A proline on a surface loop of Toxin 50, a protein from the Terrabacteria group, lay beneath a cluster of aromatic and aliphatic side chains from a designed nanobody. Around it, the target offered a mixture of nonpolar surface, exposed backbone and positively charged residues. All structures and binding changes described here came from computational modelling of the interface, and none was measured.

The target sequence was: MTTYPSHNKVNVGQQEKHIPGTNNYKNEIAKGKVKSIIKGDANDVQRLLDEKAGTGTMIGNNKERVNFGEVIGQYVDPNTGIATDTTVGIIHYGKNGAHIVPARPK

The starting nanobody sequence was: QVQLVESGGGLVQAGGSLRLSCAASGITFRYFDMAWYRQDPGKQRALVARIKTDGSTSYDDSVKGRFTISRDNAKNTVHLQMNSLKPEDTAVYYCNANIEDYDLDYWGQGTQVTVSS

Here is the predicted structure of the unmutated complex.
Amino acid sequence: MTTYPSHNKVNVGQQEKHIPGTNNYKNEIAKGKVKSIIKGDANDVQRLLDEKAGTGTMIGNNKERVNFGEVIGQYVDPNTGIATDTTVGIIHYGKNGAHIVPARPK
Amino acid sequence: QVQLVESGGGLVQAGGSLRLSCAASGITFRYFDMAWYRQDPGKQRALVARIKTDGSTSYDDSVKGRFTISRDNAKNTVHLQMNSLKPEDTAVYYCNANIEDYDLDYWGQGTQVTVSS
């Protein structure tokens, strides 16, 4: 049912949950969540979306796995806590924009 | 190695109760949302109840007021208390572990619940 918007505008609030130093990230960590980490800020994510959204493999109706071809951040393994640089991310498409979560490197 | 092991299923008469348990190993349990799904013969798995890492819960409308999901992070377990059971609750019940924003789902092997008239 959900259509992906033709625009790839970053949902800054959701994206900041994955950007260390932001209030949204700190709130997620305080809730006891594990979060993979974006390298850079929301403007860097906007560039990545502009360049690579739509080039990957869709997962269901609202997620896309993409190899961005550059290190986009760190995948944080939820079982070990070990952070590993990755070029792979999952784009989460939503009503109010998209955000990228770094994924296990391949 | 990740394992989710369900127990507590069985045969019960309508109006009775069962308590399902799921023991998790090989994961950092507190990071995972836990859920129970059911599968009827010939159908896809359907969500019954979910409990998030912050303790918040959600239920399918058909089980609200009768089923209660709970978790024990110290014991790495999740439970489904099933009260006022009906024949339509008959299904295989699966434990699920998932992290929001991750492309991960872990599943147990399932436990049969059979509710007789």
């Amino acid at each position: 049912m959900t259509t992906y918007p033709s625009h790839n505008k970053v949902n800054v609030g959701q994206q900041e949950k994955h950007i260390p130093g932001t209030n949204n990230y700190k709130n997620e960590i305080a809730k006891g969540k594990v979060k993979s980490i974006i390298k850079g800020d929301a403007n860097d994510v906007q560039r990545l979306l502009d360049e690579k959204a739509g080039t990957g493999t869709m997962i269901g109706n609202n997620k896309e796995r993409v190899n961005f071809g550059e290190v986009i951040g760190q995948y944080v393994d939820p079982n070990t806590g070990i952070a590993t640089d990755t070029t792979v991310g999952i784009i989460h498409y939503g009503k109010n924009g998209a955000h990228i979560v770094p994924a296990r490197p391949k | 190695q990740v394992q989710l092991v369900e127990s507590g299923g069985g045969l019960v008469q309508a109006g009775g109760s069962l308590r399902l348990s799921c023991a998790a190993s090989g994961i950092t349990f507190r990071y995972f949302d836990m859920a129970w799904y059911r599968q009827d013969p010939g159908k896809q798995r359907a969500l019954v109840a979910r409990i998030k890492t912050d303790g918040s819960t959600s239920y399918d409308d058909s089980v609200k007021g009768r089923f209660t999901i709970s978790r024990d992070n110290a014991k790495n377990t999740v439970h489904l208390q099933m009260n006022s059971l009906k024949p339509e609750d008959t299904a295989v019940y699966y434990c699920n572990a998932n992290i929001e924003d991750y492309d991960l789902d872990y599943w147990g092997q399932g436990t049969q619940v059979t509710v007789s008239s």

Residues are numbered sequentially along each chain, not by an antibody convention. In the binder's CDR1 loop, I27 and T28 met target N79, Y31 lay against target G32 and V34, and F32 rested on the proline, P78. In CDR3, I99 and Y102 also covered that proline, while D101 and D103 formed salt bridges with target K35 and R65, respectively.

The first trial made the substitution D103S in CDR3, where the aspartate had paired with target R65 and lain against I90. With D103S in place, predicted binding was stronger than for the starting design, and the serine was carried forward. It only grazed target I59, K63 and I90, but its neighbors gained contacts. Binder E100 formed a salt bridge and a backbone hydrogen bond with target K63, and the backbone of binder D101 bonded to target H92. Giving up the link to R65 probably let the loop settle into a better arrangement.

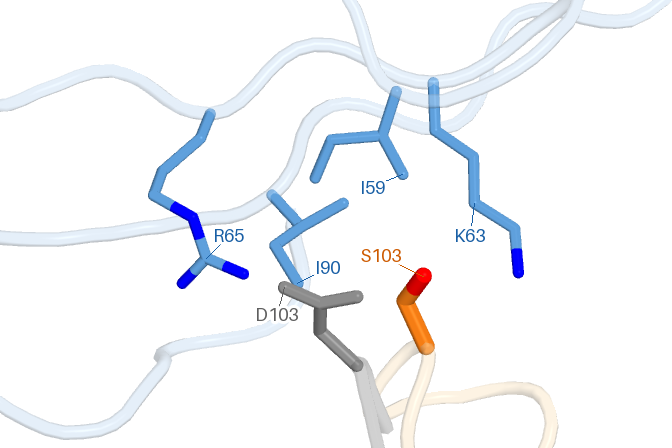
D103S is shown with the old side chain in gray, the new one in orange, and target I59, K63, R65 and I90 in blue. In every panel, a dashed line is a polar contact in that particular model; the text goes by what most predictions agree on, which may be fewer bonds.

The second trial, D101E, lengthened a CDR3 acid that rested on target H18, paired with K35 and bonded to H92 through its backbone. Compared with the best design so far, the variant was at a predicted disadvantage in binding and was set aside. The glutamate kept the links to K35 and H92 and hydrogen-bonded to H18, while binder Y102 traded packing on target V76 for S36 and V101. The extra methylene may have nudged the loop unfavorably in this background, although the contacts showed no clear cause.

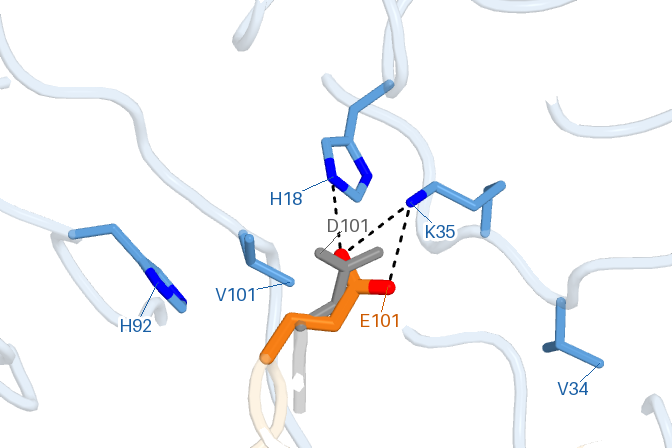
D101E is shown with target H18, V34, K35, H92 and V101.

The third trial, Y106D, replaced a CDR3 tyrosine that only brushed target N79 and R104. With Y106D, the binder was expected to bind far less tightly, and the tyrosine stayed. The variant could not be placed reliably on the target. Such light contacts hardly explained so large a loss, so the ring may have helped support the shape of CDR3.

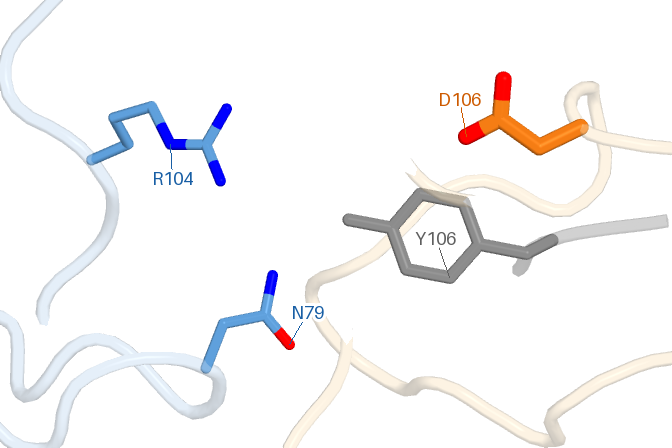
Y106D is overlaid on the earlier design's pose, beside target N79 and R104.

The fourth trial made F32Q in CDR1, where the phenylalanine now lay in light contact with target P78 and N79. As a binder, the variant was predicted to be far inferior to the best design so far, and it was dropped. No dependable bound arrangement emerged. A flexible, polar amide probably could not replace the ring in the nonpolar cluster around the proline.

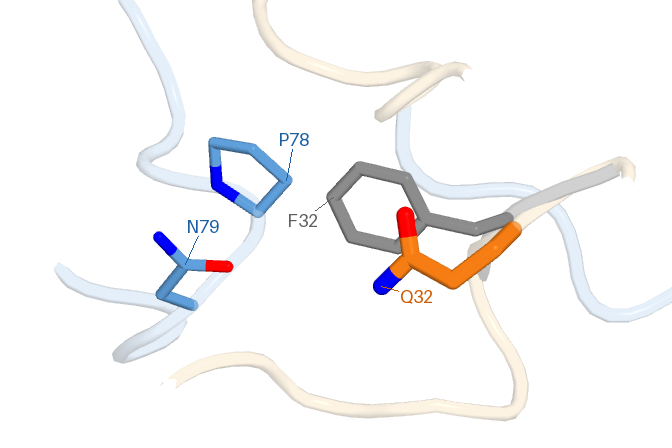
F32Q is overlaid on the earlier design's pose, beside target P78 and N79.

The fifth trial, S103F, put a large ring where the CDR3 serine skimmed target I59, K63 and I90. With S103F in place, modelled binding was much weaker, and the serine was retained. The position of the binder became uncertain. Although the nearby isoleucines offered nonpolar surface, there was probably too little room for phenylalanine without displacing the loop.

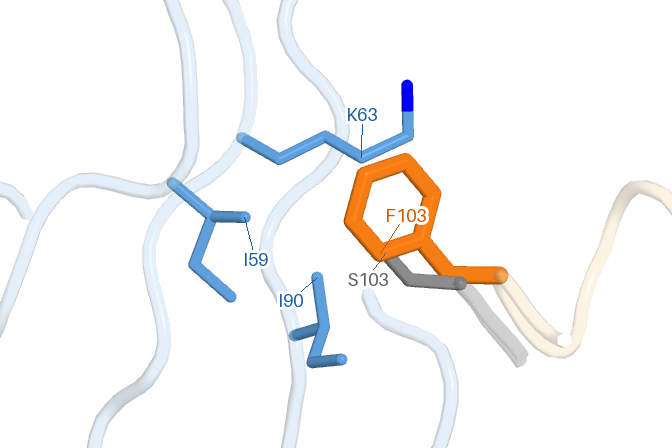
S103F is shown with target I59, K63 and I90.

The sixth trial, F32Y, added a hydroxyl to the CDR1 ring at the edge of target P78 and N79. Against the best design so far, predicted binding was roughly a tie, and phenylalanine was kept. The tyrosine hydrogen-bonded to N79, but binder T28 lost its bond to the backbone of P78. These changes may have cancelled, and the contrast with glutamine suggested that the ring itself was what mattered.

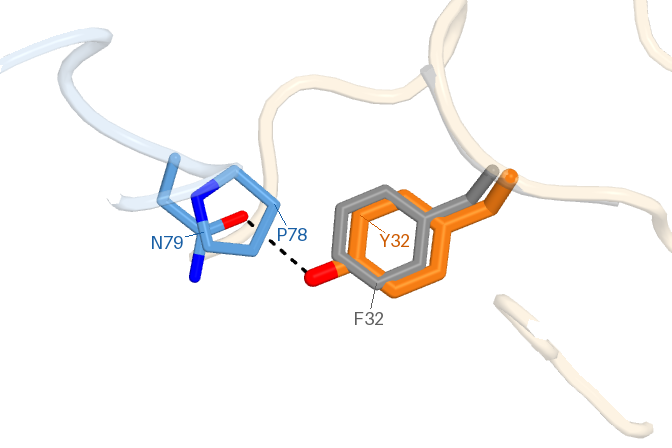
F32Y is shown with target P78 and N79.

The seventh trial, Y31D, exchanged a CDR1 tyrosine lying across target V34 and P78 for a short acid. The resulting binder was expected to bind far less tightly and was discarded. It had no convincing placement on the target. Aspartate would cover little of the valine and proline, and burying its charge against them would probably be costly.

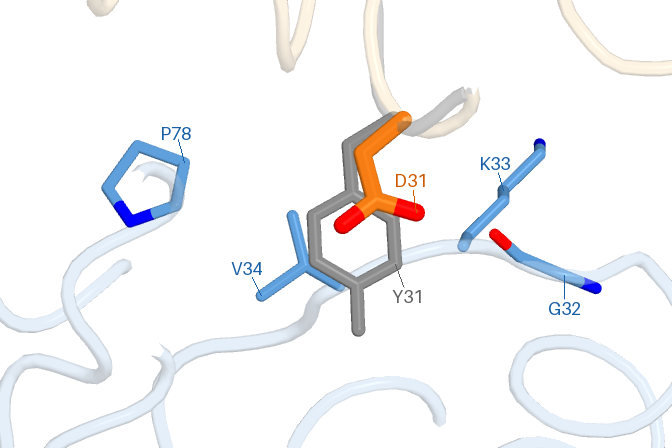
Y31D is overlaid on the earlier design's pose, with target G32, K33, V34 and P78.

The eighth trial made I99T in CDR3, where the isoleucine pressed against target P78. The substitution was predicted to leave the binder far inferior to the best design so far, and it was not kept. Threonine made no lasting contact with the target, and the binder shifted. New contacts appeared, including a salt bridge from binder E100 to target K33, but binder I27 and T28 lost contacts with the proline's loop. The larger, nonpolar isoleucine apparently helped to seat both binder loops.

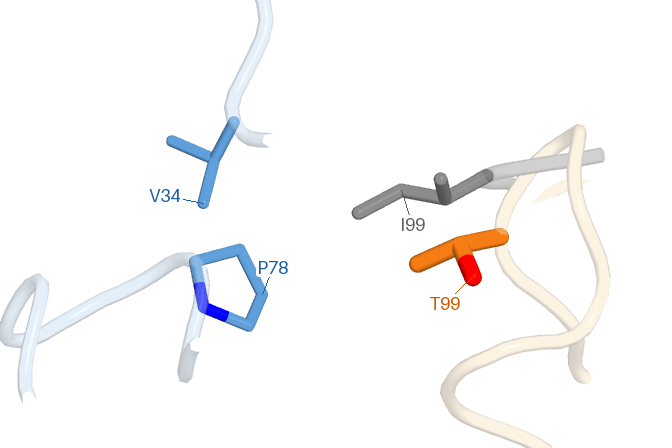
I99T is shown with target V34 and P78.

The ninth trial, G26R, placed a long, charged side chain at a CDR1 glycine that scarcely reached target N79. With G26R in place, computed binding was about the same, and the glycine remained. The arginine likewise only grazed N79, while binder Y31 gained contact with target G32. This position seemed too peripheral for the added side chain to matter.

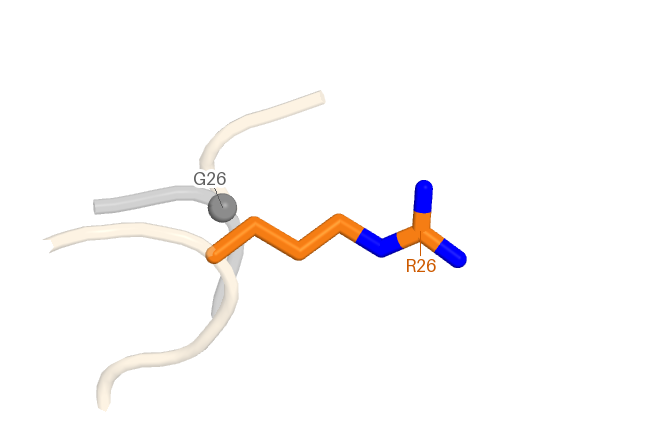
G26R is shown with no target residue close enough to be drawn.

The tenth trial, T28I, altered a CDR1 threonine that hydrogen-bonded to the backbone of target P78 and N79. In predicted binding, the advantage went to the variant, making D103S+T28I the best design so far. The isoleucine lay against target P78, N79 and T80, and its backbone hydrogen-bonded to that of P78. Binder I27 lost its contact with N79, but binder D101 gained a hydrogen bond to target H18, and binder Y102 gained packing against target S36 and V101. Isoleucine probably covered the target loop more fully, while the main chain supplied a polar link.

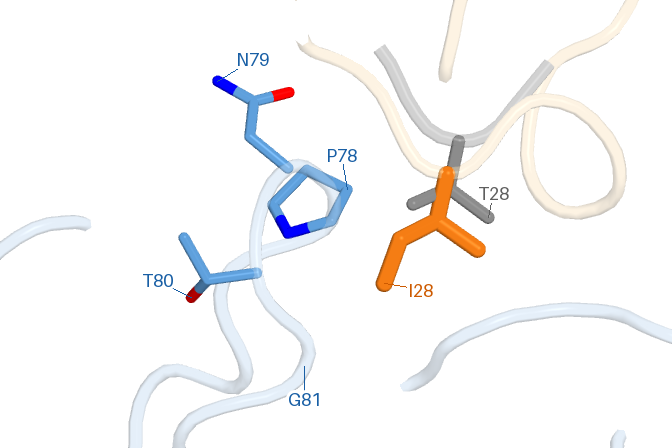
T28I is shown with target P78, N79, T80 and G81.

The eleventh trial, I28Q, replaced that isoleucine, which spanned target P78 to T80. With I28Q, the binder was expected to bind less tightly, so isoleucine stayed. Glutamine still touched P78 and N79 and formed hydrogen bonds with the latter, but it lacked the T80 contact and the backbone bond to P78. Binder D101 also lost its bond to target H18. As the comparison with threonine had suggested, nonpolar fit seemed more valuable here than side-chain hydrogen bonding.

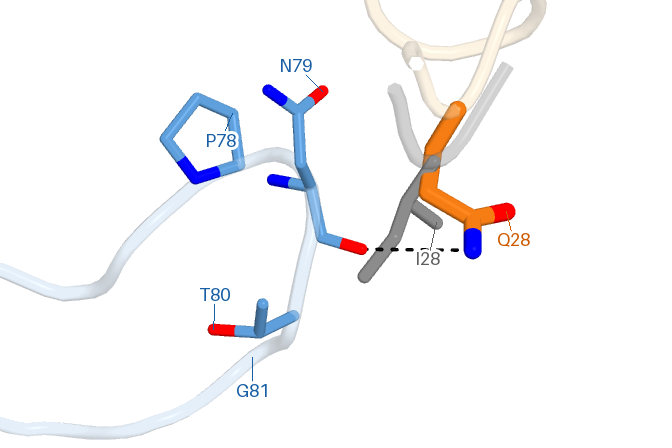
I28Q is shown with target P78, N79, T80 and G81.

The twelfth trial made E100Y in CDR3, where the glutamate held target K63 through a salt bridge and a backbone hydrogen bond. By prediction, this made the binder far inferior to the best design so far, and it was rejected. No reliable complex was obtained. Either the loss of charge or the bulk of the ring could have been responsible.

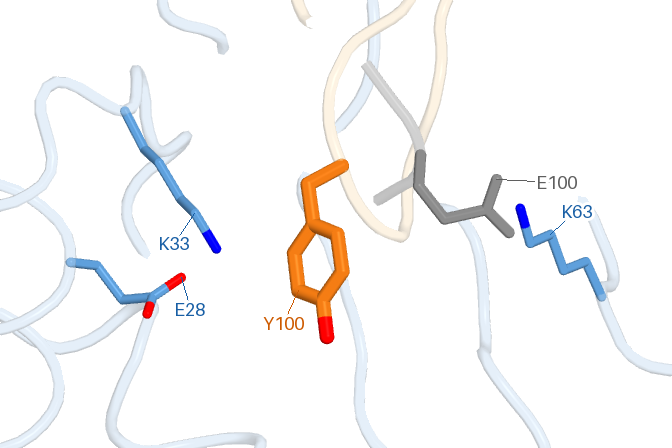
E100Y is overlaid on the earlier design's pose, with target E28, K33 and K63.

The thirteenth trial, Y102M, replaced a CDR3 tyrosine that nestled among target V34, S36, Y75, P78 and V101 and hydrogen-bonded to S36 and the backbone of V76. With Y102M in place, predicted binding was much weaker, and tyrosine was retained. Methionine still touched V34, Y75 and P78 but made none of the hydrogen bonds, and binder I28 lost its hold on target P78. The pocket appeared to need both a broad ring and a polar tip.

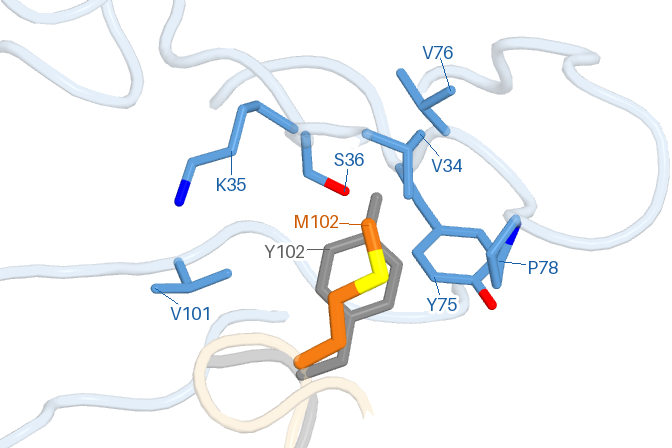
Y102M is shown with target V34, K35, S36, Y75, V76, P78 and V101.

The fourteenth trial, T53S, removed a methyl group from a CDR2 threonine in glancing contact with target K31 and K33. The computed binding comparison went heavily in favor of the best design so far, which stood. Serine had no persistent target contact, and binder I28 lost its contacts with target P78 and T80. The local contacts did not explain the size of the effect, though the methyl may have helped to brace neighboring CDR1.

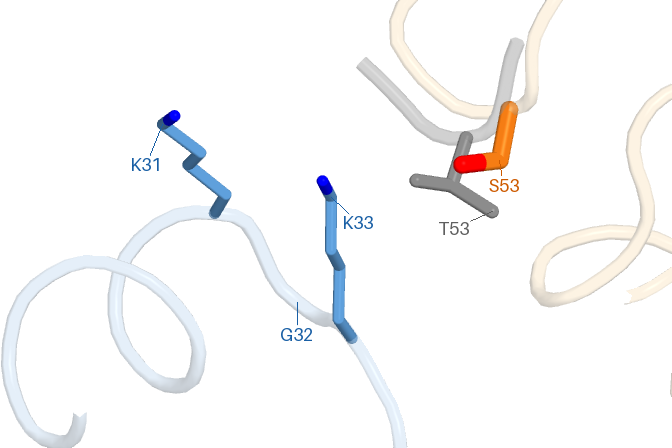
T53S is shown with target K31, G32 and K33.

The fifteenth trial, E100Q, exchanged the CDR3 glutamate paired with target K63 for a neutral amide of nearly the same shape. With E100Q, the binder was expected to bind far less tightly, and glutamate stayed. The variant found no well-defined position on the target. Since glutamine added almost no bulk, the missing negative charge was the likeliest explanation common to this result and that of E100Y.

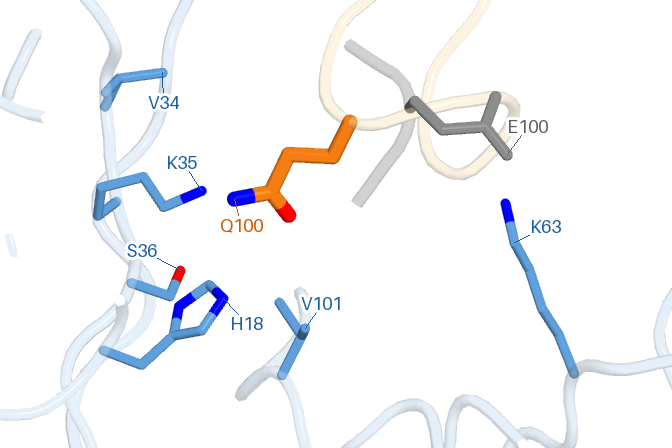
E100Q is overlaid on the earlier design's pose, with target H18, V34, K35, S36, K63 and V101.

The sixteenth trial made S103P at the CDR3 serine that lightly met target I59, K63 and I90. Proline was predicted to make the binder far inferior to the best design so far and was not adopted. The complex could not be modelled with confidence. Proline restricts the backbone and removes its amide hydrogen, either of which may have denied the loop the conformation that serine allowed.

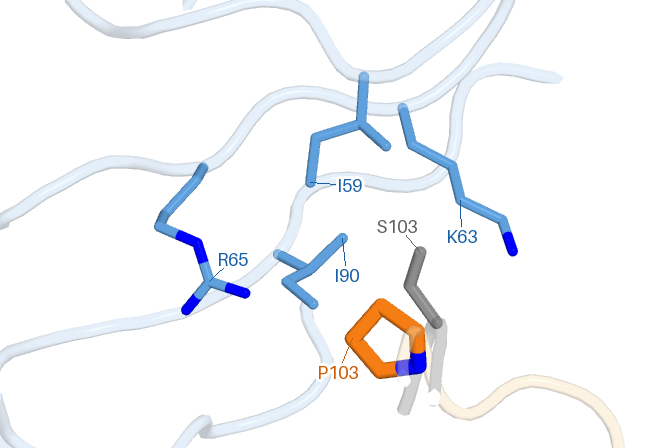
S103P is overlaid on the earlier design's pose, with target I59, K63, R65 and I90.

The seventeenth trial made D101E in the D103S+T28I design, where the aspartate hydrogen-bonded to target H18, paired with K35 and bonded to H92 through its backbone. With D101E in place, predicted binding was stronger than for the best design so far, and the substitution was kept. Glutamate preserved those interactions and also reached target V101. Binder Y31 gained contact with target K33, while binder Y102 lost its packing on target V34 and its bond to the S36 side chain. The same substitution had been unfavorable in the second trial, and the backgrounds differed only by T28I. That change in CDR1 may have seated the binder so that the longer acid fitted in CDR3.

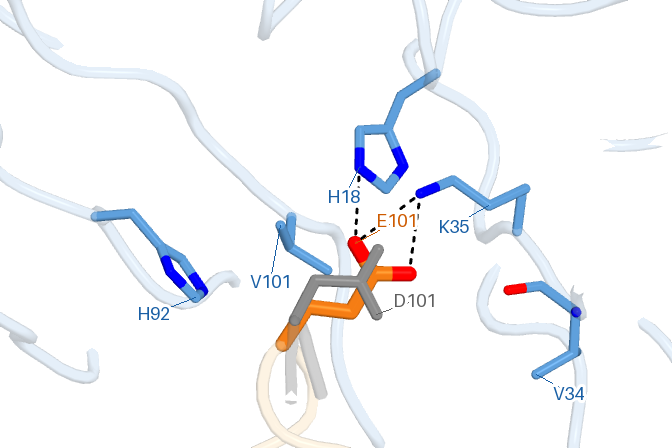
D101E is shown with target H18, V34, K35, H92 and V101.

The best design overall was T28I+D101E+S103 at the three changed positions, that is, D103S+T28I+D101E relative to the start. It was predicted to bind far better than the starting nanobody, and its interface was modelled with confidence.

Its sequence was: QVQLVESGGGLVQAGGSLRLSCAASGIIFRYFDMAWYRQDPGKQRALVARIKTDGSTSYDDSVKGRFTISRDNAKNTVHLQMNSLKPEDTAVYYCNANIEEYSLDYWGQGTQVTVSS

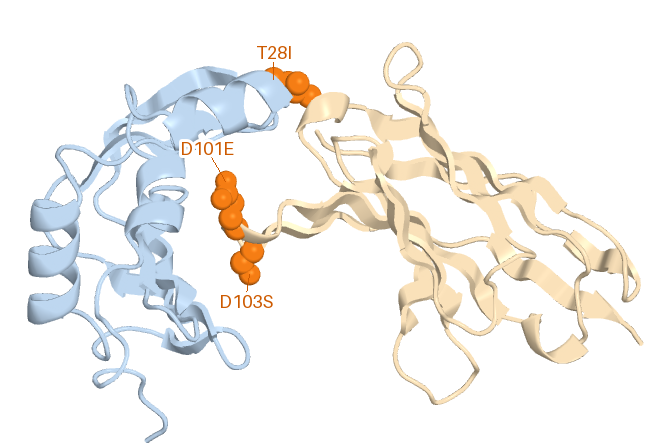
The whole final complex is shown with the target in pale blue, the binder in pale orange, and the side chains that differ from the start as orange spheres.

Taken together, the predictions favored a binder that surrounded target P78 with nonpolar side chains: isoleucine at binder positions 28 and 99, tyrosine at 31, and either phenylalanine or tyrosine at 32. Binder Y102 joined this cluster and added hydrogen bonds to the target backbone at S36 and V76. Beside it, the predictions favored acids at binder positions 100 and 101, facing target K63 and K35, with glutamate preferred at 101 only once isoleucine occupied 28. Position 103 was best served by a small serine, even at the price of a salt bridge.

The substitutions to avoid, by the same predictions, were those that put small or flexible polar residues into the cluster around the proline, neutralized binder E100, removed the ring and hydroxyl of Y102, or placed a bulky ring or proline at 103. Binder T53 and Y106 were also best preserved, although both had only faint target contacts when tested, so a sparse set of contacts was no assurance that a position was free to change.